# Mutations in a nanobody designed against PTS cellobiose transporter subunit IIA

The target was subunit IIA of a bacterial phosphotransferase system (PTS) cellobiose transporter, possibly one domain of the full protein. The site was a mostly helical surface with both hydrophobic and charged side chains, and the binder was a 122-residue nanobody.

Target sequence: MDIEQVCFELICHVGEARSSFIDAIQQAKKGDFEQAATLMNSGLESFNLGHQVHAKLIQAEMEGMRDHLSLILIHAEDQMMSAENFKLLSGEFIDLYQRLAVMTDSR

Starting nanobody: QVQLQESGGGLVQAGGSLRLSCAASGRTEGIDWAGWFRQAPGKEREFVAAVNADGSKTYNADSVKGRFTISRDNAKNTVSLQMNSLKPEDTAVYYCAALYVDRDRGRIIAYWGQGTQVTVSS

A model of the two together, with the target as the first chain:
Amino acid sequence: MDIEQVCFELICHVGEARSSFIDAIQQAKKGDFEQAATLMNSGLESFNLGHQVHAKLIQAEMEGMRDHLSLILIHAEDQMMSAENFKLLSGEFIDLYQRLAVMTDSR
Amino acid sequence: QVQLQESGGGLVQAGGSLRLSCAASGRTEGIDWAGWFRQAPGKEREFVAAVNADGSKTYNADSVKGRFTISRDNAKNTVSLQMNSLKPEDTAVYYCAALYVDRDRGRIIAYWGQGTQVTVSS
């Protein structure tokens, strides 16, 4: 397993997931809840791919295959955590905007 | 900001070849690792190939080893994927992705292209 390739894959996948979750919030803010749901689903798909790749890193570390830290590995972990936070927060913001839309009849 | 644009996709017969190109524009001096992913209908997006910043290291997915060659030309800010011995299973939308090192913020940011269709007929 090549750690640099795995970090590349992880950052690419979780970066896309994070962008999709952020975009979903923006669509919900505009009242486009259908597009927000589409972006949430796309973000979840990318997030799950990143999680699969991340599990390989954890497996390799537990088996002692890698002995050093690198800035790209640390950043890959940071991006994973950031994407996970936006996954949770985007769901909450979409719920909030849906409730606001019902209250104001601004649809 | 960095924009990535793929080109070179199309229809080709099995056994044929195509060359994909990914052109980067904008603040390209921070571009580091770059590569290609693909997504076939009904399947998850999968890794195809990657190349490091100076072109000295390359990686290929097992399914394309020996058939696909990734390369880059940093003077032209392009990353290319030479695809030989194409099979119907290679039919997919191919996406370019690149990592940007933002030294001002101390972050690595992933940019994606919009994809180019490759169709391999039997």
């Amino acid at each position: 397993m090549d750690i640099e390739q795995v970090c590349f894959e992880l950052i690419c996948h979780v970066g896309e997931a994070r962008s999709s979750f952020i975009d979903a919030i923006q669509q919900a803010k505009k009242g486009d809840f259908e597009q927000a749901a589409t972006l949430m689903n796309s973000g979840l798909e990318s997030f799950n791919l990143g999680h699969q790749v991340h599990a390989k890193l954890i497996q390799a570390e537990m088996e002692g295959m890698r002995d050093h830290l690198s800035l790209i590995l640390i950043h890959a972990e940071d991006q994973m955590m950031s994407a996970e936070n936006f996954k949770l927060l985007s769901g909450e913001f979409i719920d909030l905007y849906q409730r606001l839309a019902v209250m104001t009849d601004s649809r | 900001q960095v924009q990535l644009q793929e080109s070179g996709g199309g229809l080709v017969q099995a056994g044929g070849s195509l060359r994909l190109s990914c052109a980067a524009s904008g603040r390209t001096e921070g571009i580091d690792w770059a590569g290609w992913f693909r997504q076939a209908p009904g399947k998850e997006r999968e890794f195809v190939a990657a190349v490091n910043a100076d072109g000295s290291k390359t990686y290929n997915a097992d399914s394309v080893k020996g058939r696909f060659t990734i390369s880059r030309d940093n003077a032209k800010n392009t990353v290319s994927l030479q695809m030989n011995s194409l099979k119907p299973e290679d039919t997919a939308v191919y996406y370019c992705a690149a990592l940007y090192v933002d030294r001002d913020r101390g972050r690595i940011i992933a940019y994606w292209g919009q994809g180019t269709q490759v169709t391999v007929s039997s």

Nothing was measured in the laboratory: all structures and outcomes were computed. Numbering ran sequentially along each chain, without an antibody numbering scheme. A script chose the mutations and applied them to the incumbent, the best design so far.

In the starting model, the binder's Trp33, Phe37, Phe47, Ala50 and Leu99 surrounded target Phe8, while its CDR3 loop reached target Ile11 and His75.

## Round 1: W33Y and I109N

W33Y with I109N raised the predicted affinity over the starting design. In CDR1, Tyr33 kept the tryptophan's packing against target Glu4 and Phe8 and added target Ile72, suggesting that the smaller ring fitted well. CDR3 position 109 made no lasting contact before or after. Neither mutation could be credited alone, and both were carried forward.

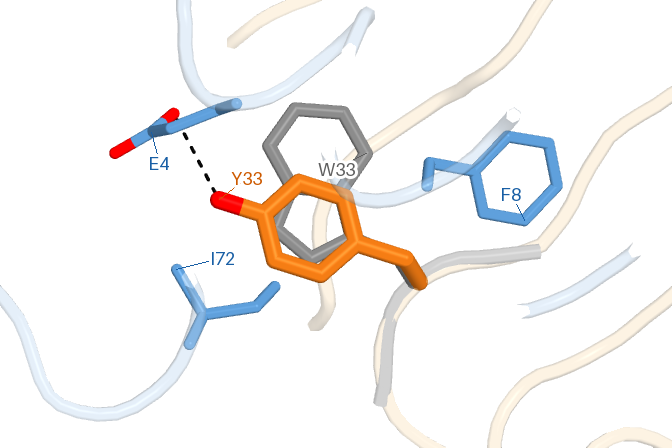
W33Y beside target Glu4, Phe8 and Ile72, with the old side chain in gray, the new one in orange and target residues in blue. Dashes in these pictures mark polar contacts in a single prediction; the text goes by what most predictions agree on, which may be fewer bonds.

## Round 2: G35D and R107L

Predicted binding with G35D and R107L worsened sharply, and no reliable pose emerged. Leucine removed the positive charge that CDR3 Arg107 had held near target Arg18. However, CDR1 Gly35 had grazed target Phe8, and a carboxylate beside that hydrophobic ring may have been costly.

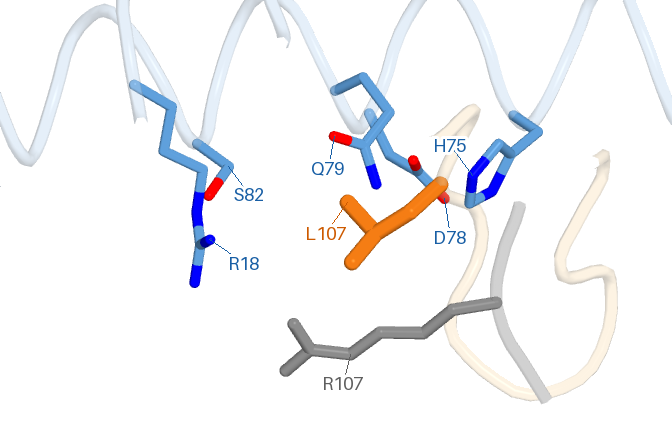
R107L laid onto the incumbent's pose, near target Arg18, His75 and Gln79.

## Round 3: Y59R and R107K

Y59R with R107K presumably made the binder far inferior to the incumbent. In CDR2, Tyr59 had packed against target Asp2, Glu4 and Gln5 and hydrogen-bonded to Glu4. Arginine kept only the Gln5 contact and formed no salt bridge with either acid. Lys107 still placed a positive charge near target Arg18.

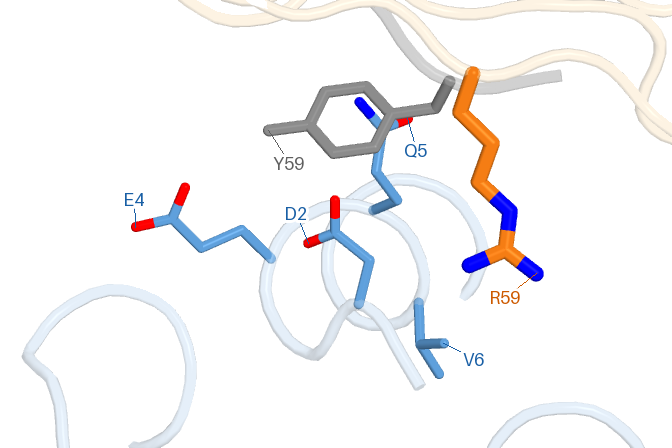
Y59R with target Asp2, Glu4, Gln5 and Val6.

## Round 4: G35H and Y59K

G35H with Y59K likely disfavored complex formation strongly. The model could not place this binder reliably, so the new contacts were unknown. Histidine may have crowded target Phe8, while lysine gave up the ring that had lain against target Asp2, Glu4 and Gln5.

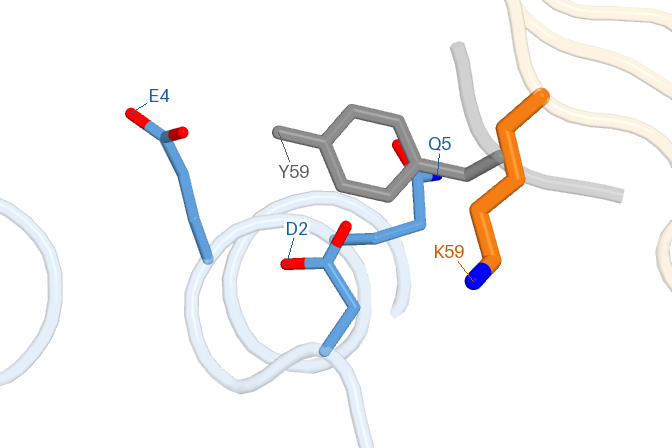
Y59K with target Asp2, Glu4 and Gln5.

## Round 5: G35E and L99V

With G35E and L99V, predicted affinity fell far below the incumbent's, again without a dependable pose. Leu99 in CDR3 had packed against target Phe8 and Ile11, which a shorter valine might not reach. Glutamate added both bulk and charge near the same hydrophobic patch.

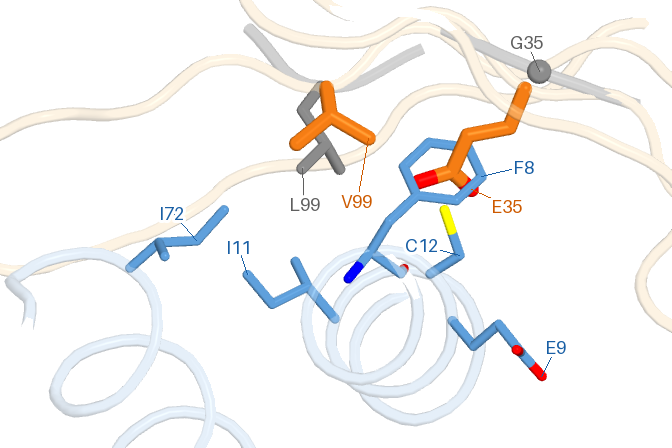
L99V and G35E laid onto the incumbent's pose, near target Phe8, Ile11 and Cys12.

## Round 6: Y59L, R107N and I108V

Modelled binding with Y59L, R107N and I108V held about level. Leu59 packed against target Asp2 and Gln5 but lost Glu4, which binder Lys57 now contacted. Asn107 removed the like charge near target Arg18. In CDR3, Val108 kept its contacts with target His75 and added a backbone hydrogen bond to target Gln79. Gains and losses may have cancelled, and the incumbent stayed.

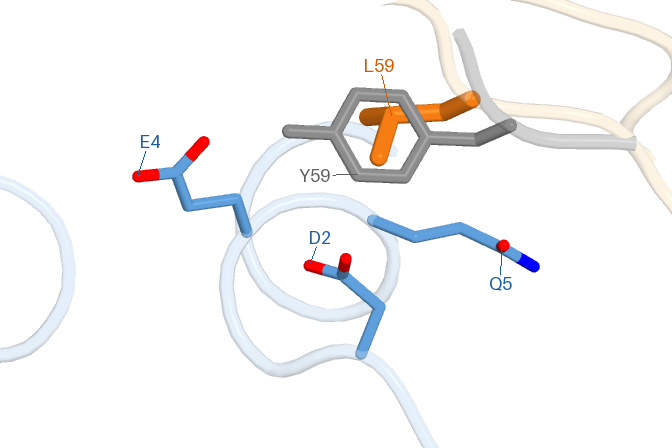
Y59L with target Asp2, Glu4 and Gln5.

## Round 7: R103E, R107D and I108V

The CDR3 mutations R103E, R107D and I108V presumably made the binder superior to the incumbent. Asp107 only brushed target His75, but it removed the likely repulsion from target Arg18. Val108 packed against target Ile11 and His75, and its backbone hydrogen bond moved from His75 to Gln79. Position 103 had no persistent contact in either form. The separate contributions were unresolved, and all three were carried forward.

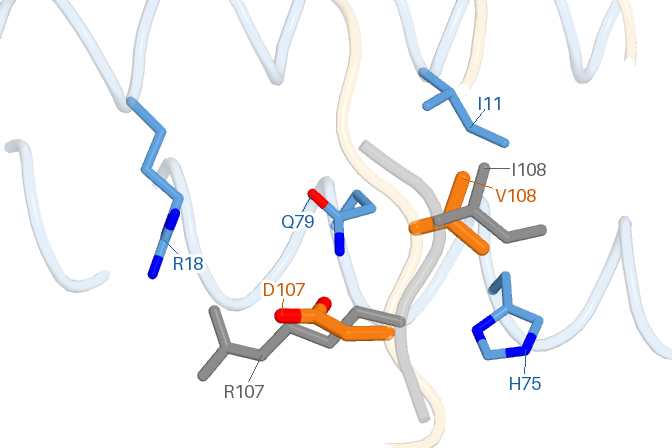
I108V and R107D with target Ile11, Arg18, His75 and Gln79.

## Round 8: Y59P, G106V and D107R

Y59P, G106V and D107R together likely disfavored complex formation. Pro59 retained target Gln5 but lost Asp2 and Glu4, and position 107 became positive again. In CDR3, Val106 gained packing against target Leu71 and a backbone hydrogen bond to target His75. Binder Tyr33 and Lys57 made polar contacts with Glu4, although Tyr33 left target Ile72. The new contacts apparently did not compensate.

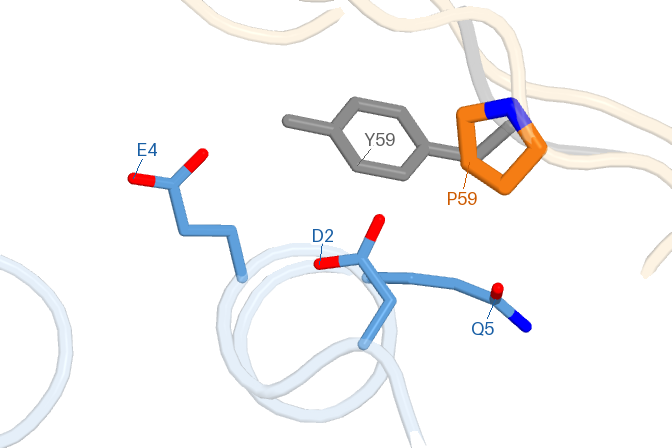
Y59P with target Asp2, Glu4 and Gln5.

## Round 9: V101I

V101I raised predicted affinity relative to the incumbent. In CDR3, Val101 had made no stable contact, whereas isoleucine, one carbon larger, packed against target His75. Binder Glu103 also gained a hydrogen bond to His75, Tyr59 regained one to target Glu4, and Leu99 reached target Cys12. Tyr33 lost Glu4, and Val108 lost target Ile11 and its hydrogen bond to target Gln79. Better coverage of His75 plausibly outweighed these losses, and V101I was carried forward.

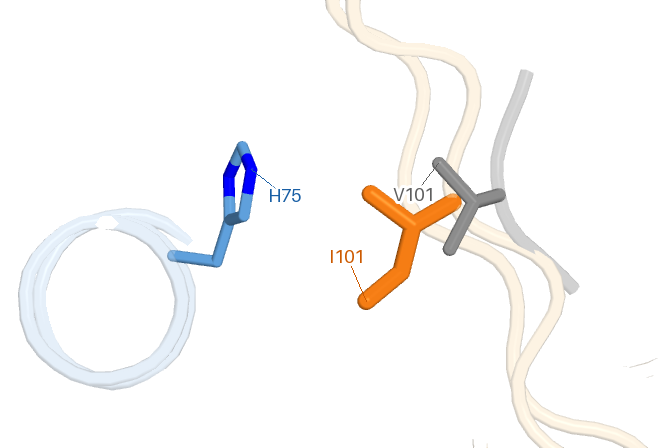
V101I beside target His75.

## Round 10: Y59F, I101V and A110D

Predicted binding with Y59F, I101V and A110D worsened greatly. Phe59 kept its packing but lacked the hydroxyl that had bonded to target Glu4. Reverting position 101 removed its contact with target His75, and the Glu103 hydrogen bond went too. In CDR3, Ala110 had lightly touched target Ile11 and Cys12, whereas aspartate lay against target Gly15. Any of the three could have contributed.

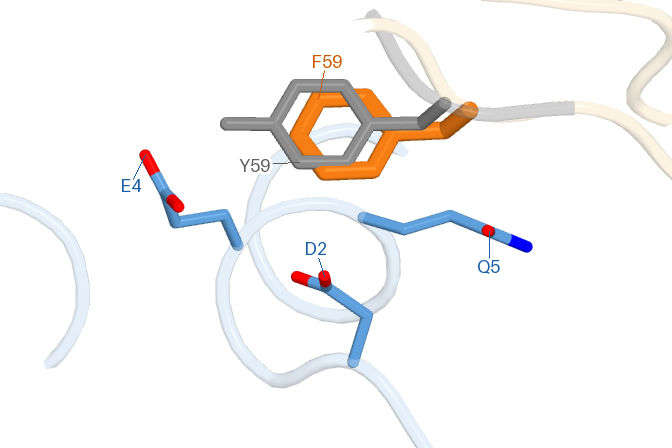
Y59F with target Asp2, Glu4 and Gln5.

## Round 11: A110F

A110F presumably left the binder far inferior to the incumbent. The ring packed against target Gly15 and Glu16, and binder Trp112 gained a hydrogen bond to Glu16. However, framework Arg45 lost its salt bridge with Glu16, Phe37 lost target Glu9, and Leu99 lost target Cys12. The bulky side chain apparently disturbed established contacts around it.

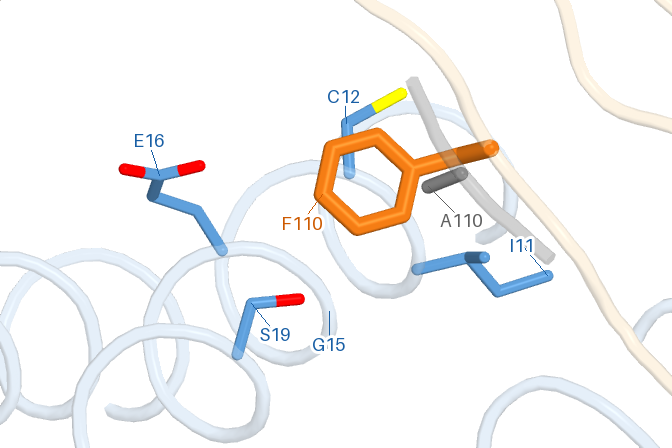
A110F with target Ile11, Cys12, Gly15, Glu16 and Ser19.

## Round 12: Y33F, G35N and V108L

Y33F, G35N and V108L likely hindered complex formation severely, leaving no trustworthy pose. Tyr33 had packed against target Phe8 and Ile72, and Val108 against target His75 and Gln79. The mutations removed a hydroxyl from the first, enlarged the second, and added a polar side chain at position 35 that may have crowded Phe8.

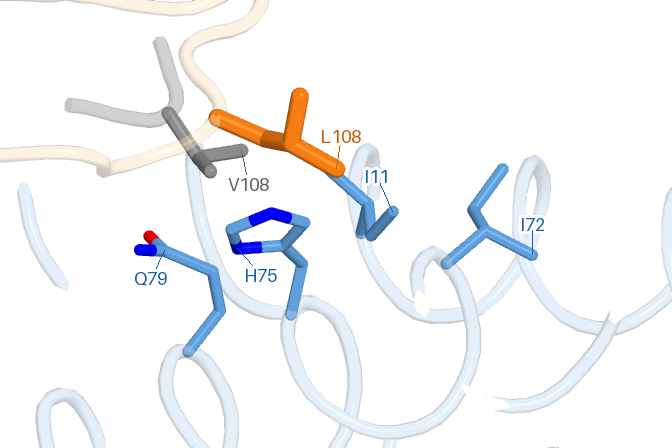
V108L with target Ile11, Ile72, His75 and Gln79.

## Round 13: Y33F

Y33F alone lowered predicted affinity. Phenylalanine still packed against target Phe8 and Ile72 and added target Glu4, so the local contacts did not explain the decline. Farther away, binder Val108 and Ala110 gained contacts, but Ile101 and Glu103 lost target His75 and Leu99 lost target Cys12. The hydroxyl may have mattered indirectly, through the seating of CDR3.

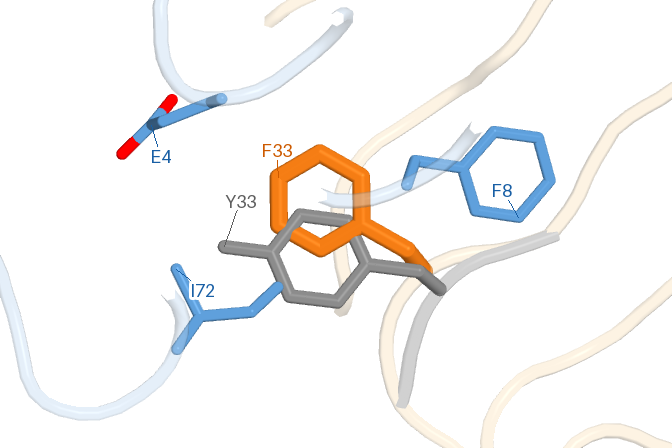
Y33F with target Glu4, Phe8 and Ile72.

## Round 14: Y33N

Modelled binding with Y33N worsened substantially. The short amide kept target Phe8 but no longer reached target Ile72. Binder Ile101 and Glu103 again lost target His75, although Val108 gained backbone hydrogen bonds. The larger decline than with phenylalanine suggested that the ring itself mattered.

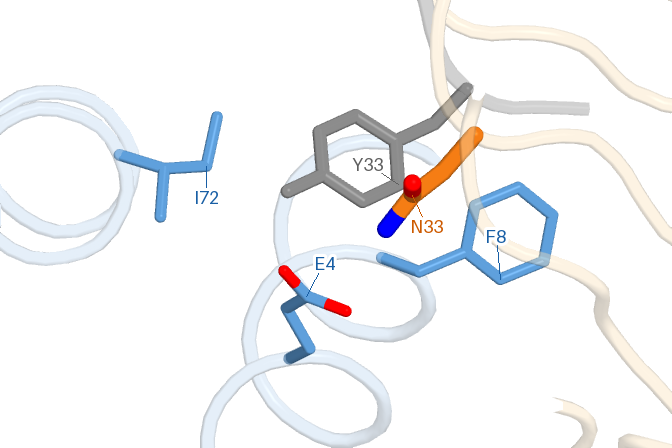
Y33N with target Glu4, Phe8 and Ile72.

## Round 15: Y59W

Y59W presumably left the binder on par with the incumbent. Tryptophan preserved packing against target Asp2, Glu4 and Gln5 and hydrogen-bonded to Asp2 instead of Glu4. One ring bearing a hydrogen-bond donor seemed able to replace another, but tyrosine was retained.

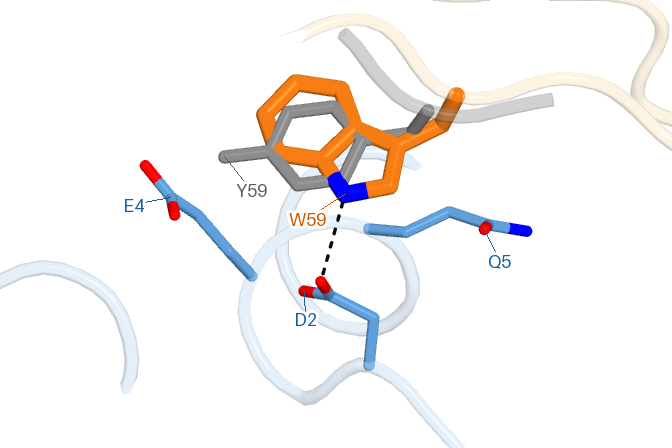
Y59W with target Asp2, Glu4 and Gln5.

## Round 16: Y59W and N109Y

Y59W with N109Y likely left complex formation about unchanged. Trp59 repeated its contacts from the previous round, and tyrosine at 109, like asparagine, only skimmed target Arg18. Binder Asp107 gained a salt bridge with Arg18 and a hydrogen bond to target Gln79, without evident benefit. The incumbent stayed.

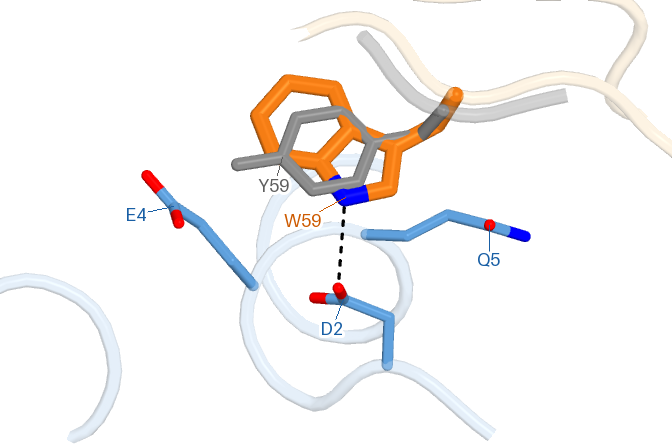
Y59W with target Asp2, Glu4 and Gln5.

## Round 17: Y33R, A97P and E103A

With Y33R, A97P and E103A, predicted affinity dropped steeply. Arg33 kept target Phe8 and Ile72 and formed a salt bridge with target Glu4. In CDR3, Pro97 packed against target Cys12, which alanine had only grazed. However, Ala103 lost the hydrogen bond to target His75, and Ile101 and Leu99 lost His75 and Cys12, respectively. Proline may also have strained the base of the loop.

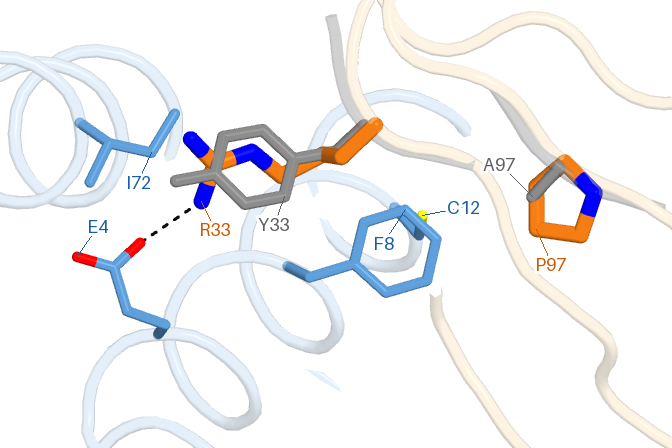
Y33R and A97P with target Glu4, Phe8, Cys12 and Ile72.

## Round 18: Y59N and A110V

Predicted binding with Y59N and A110V worsened markedly. Asn59 hydrogen-bonded to target Asp2 and kept target Gln5 but lost Glu4. Val110 packed against target Ile11 and Cys12, while binder Leu99 lost Cys12. Crowding at position 110 would fit the other enlargements tried there, although the loss of the ring at 59 could also have contributed.

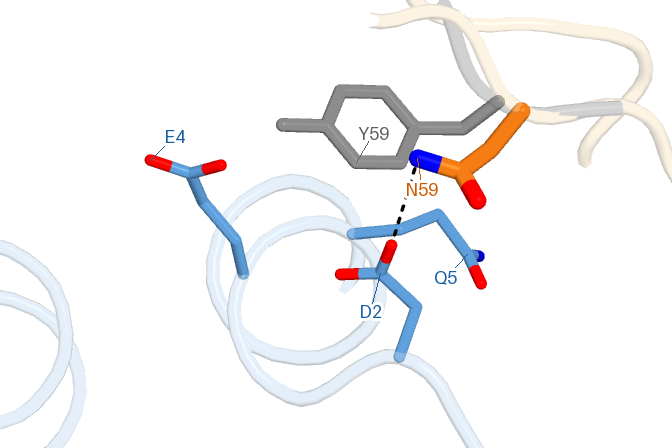
Y59N with target Asp2, Glu4 and Gln5.

## Round 19: G35S and A97T

G35S with A97T presumably made the binder much inferior to the incumbent. Both new side chains only brushed target Cys12. Framework Phe37 and Phe47 lost their packing against target Phe8, and Tyr33 lost target Ile72. Even these small polar additions appeared to disrupt the pocket around Phe8.

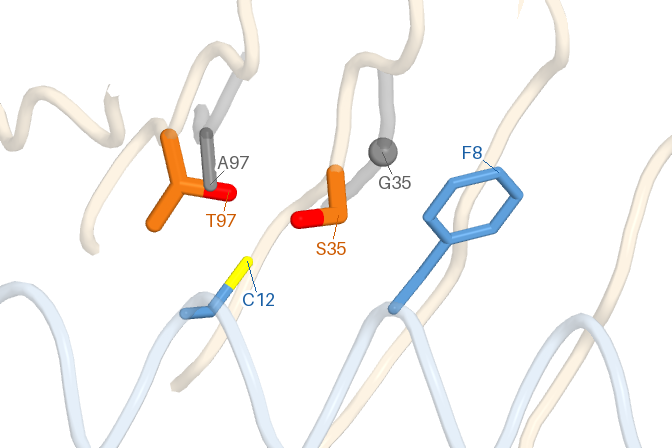
A97T and G35S with target Phe8 and Cys12.

## The best design

The best design emerged in round 9 and carried W33Y, V101I, R103E, R107D, I108V and I109N. Its interface was modelled with confidence, and its predicted binding was far better than that of the starting nanobody.

Final nanobody: QVQLQESGGGLVQAGGSLRLSCAASGRTEGIDYAGWFRQAPGKEREFVAAVNADGSKTYNADSVKGRFTISRDNAKNTVSLQMNSLKPEDTAVYYCAALYIDEDRGDVNAYWGQGTQVTVSS

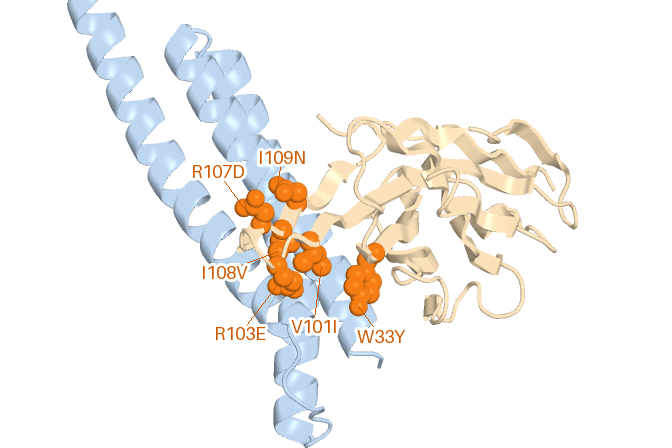
The final complex, with the target in pale blue, the binder in pale orange and side chains that differ from the start as orange spheres.

## What the predictions favored at this site

The predictions favored a hydrophobic pocket around target Phe8, formed by binder Tyr33, Phe37, Phe47, Ala50 and Leu99. Tyrosine at 33 outperformed phenylalanine and asparagine. Nearby, framework Trp112 engaged target Cys12 and Glu16, and Arg45 formed a salt bridge with Glu16. Against target Asp2, Glu4 and Gln5, position 59 accepted tyrosine or tryptophan, and leucine in one combination.

At target His75, the best design combined hydrophobic packing from Ile101 and Val108 with a hydrogen bond from Glu103, although only Ile101 was shown to help in isolation. Removing the positive charge at 107, near target Arg18, also accompanied a predicted gain.

The predictions argued against enlarging the binder's small interface residues. Every variant that replaced Gly35, Ala97 or Ala110 fared far worse, though only A110F was tested alone. Variants with a basic residue at 33 or 59 also fared poorly, despite the target's nearby acids. Overall, the models favored keeping these small residues and the aromatic pocket around Phe8 intact while extending CDR3's contact with His75.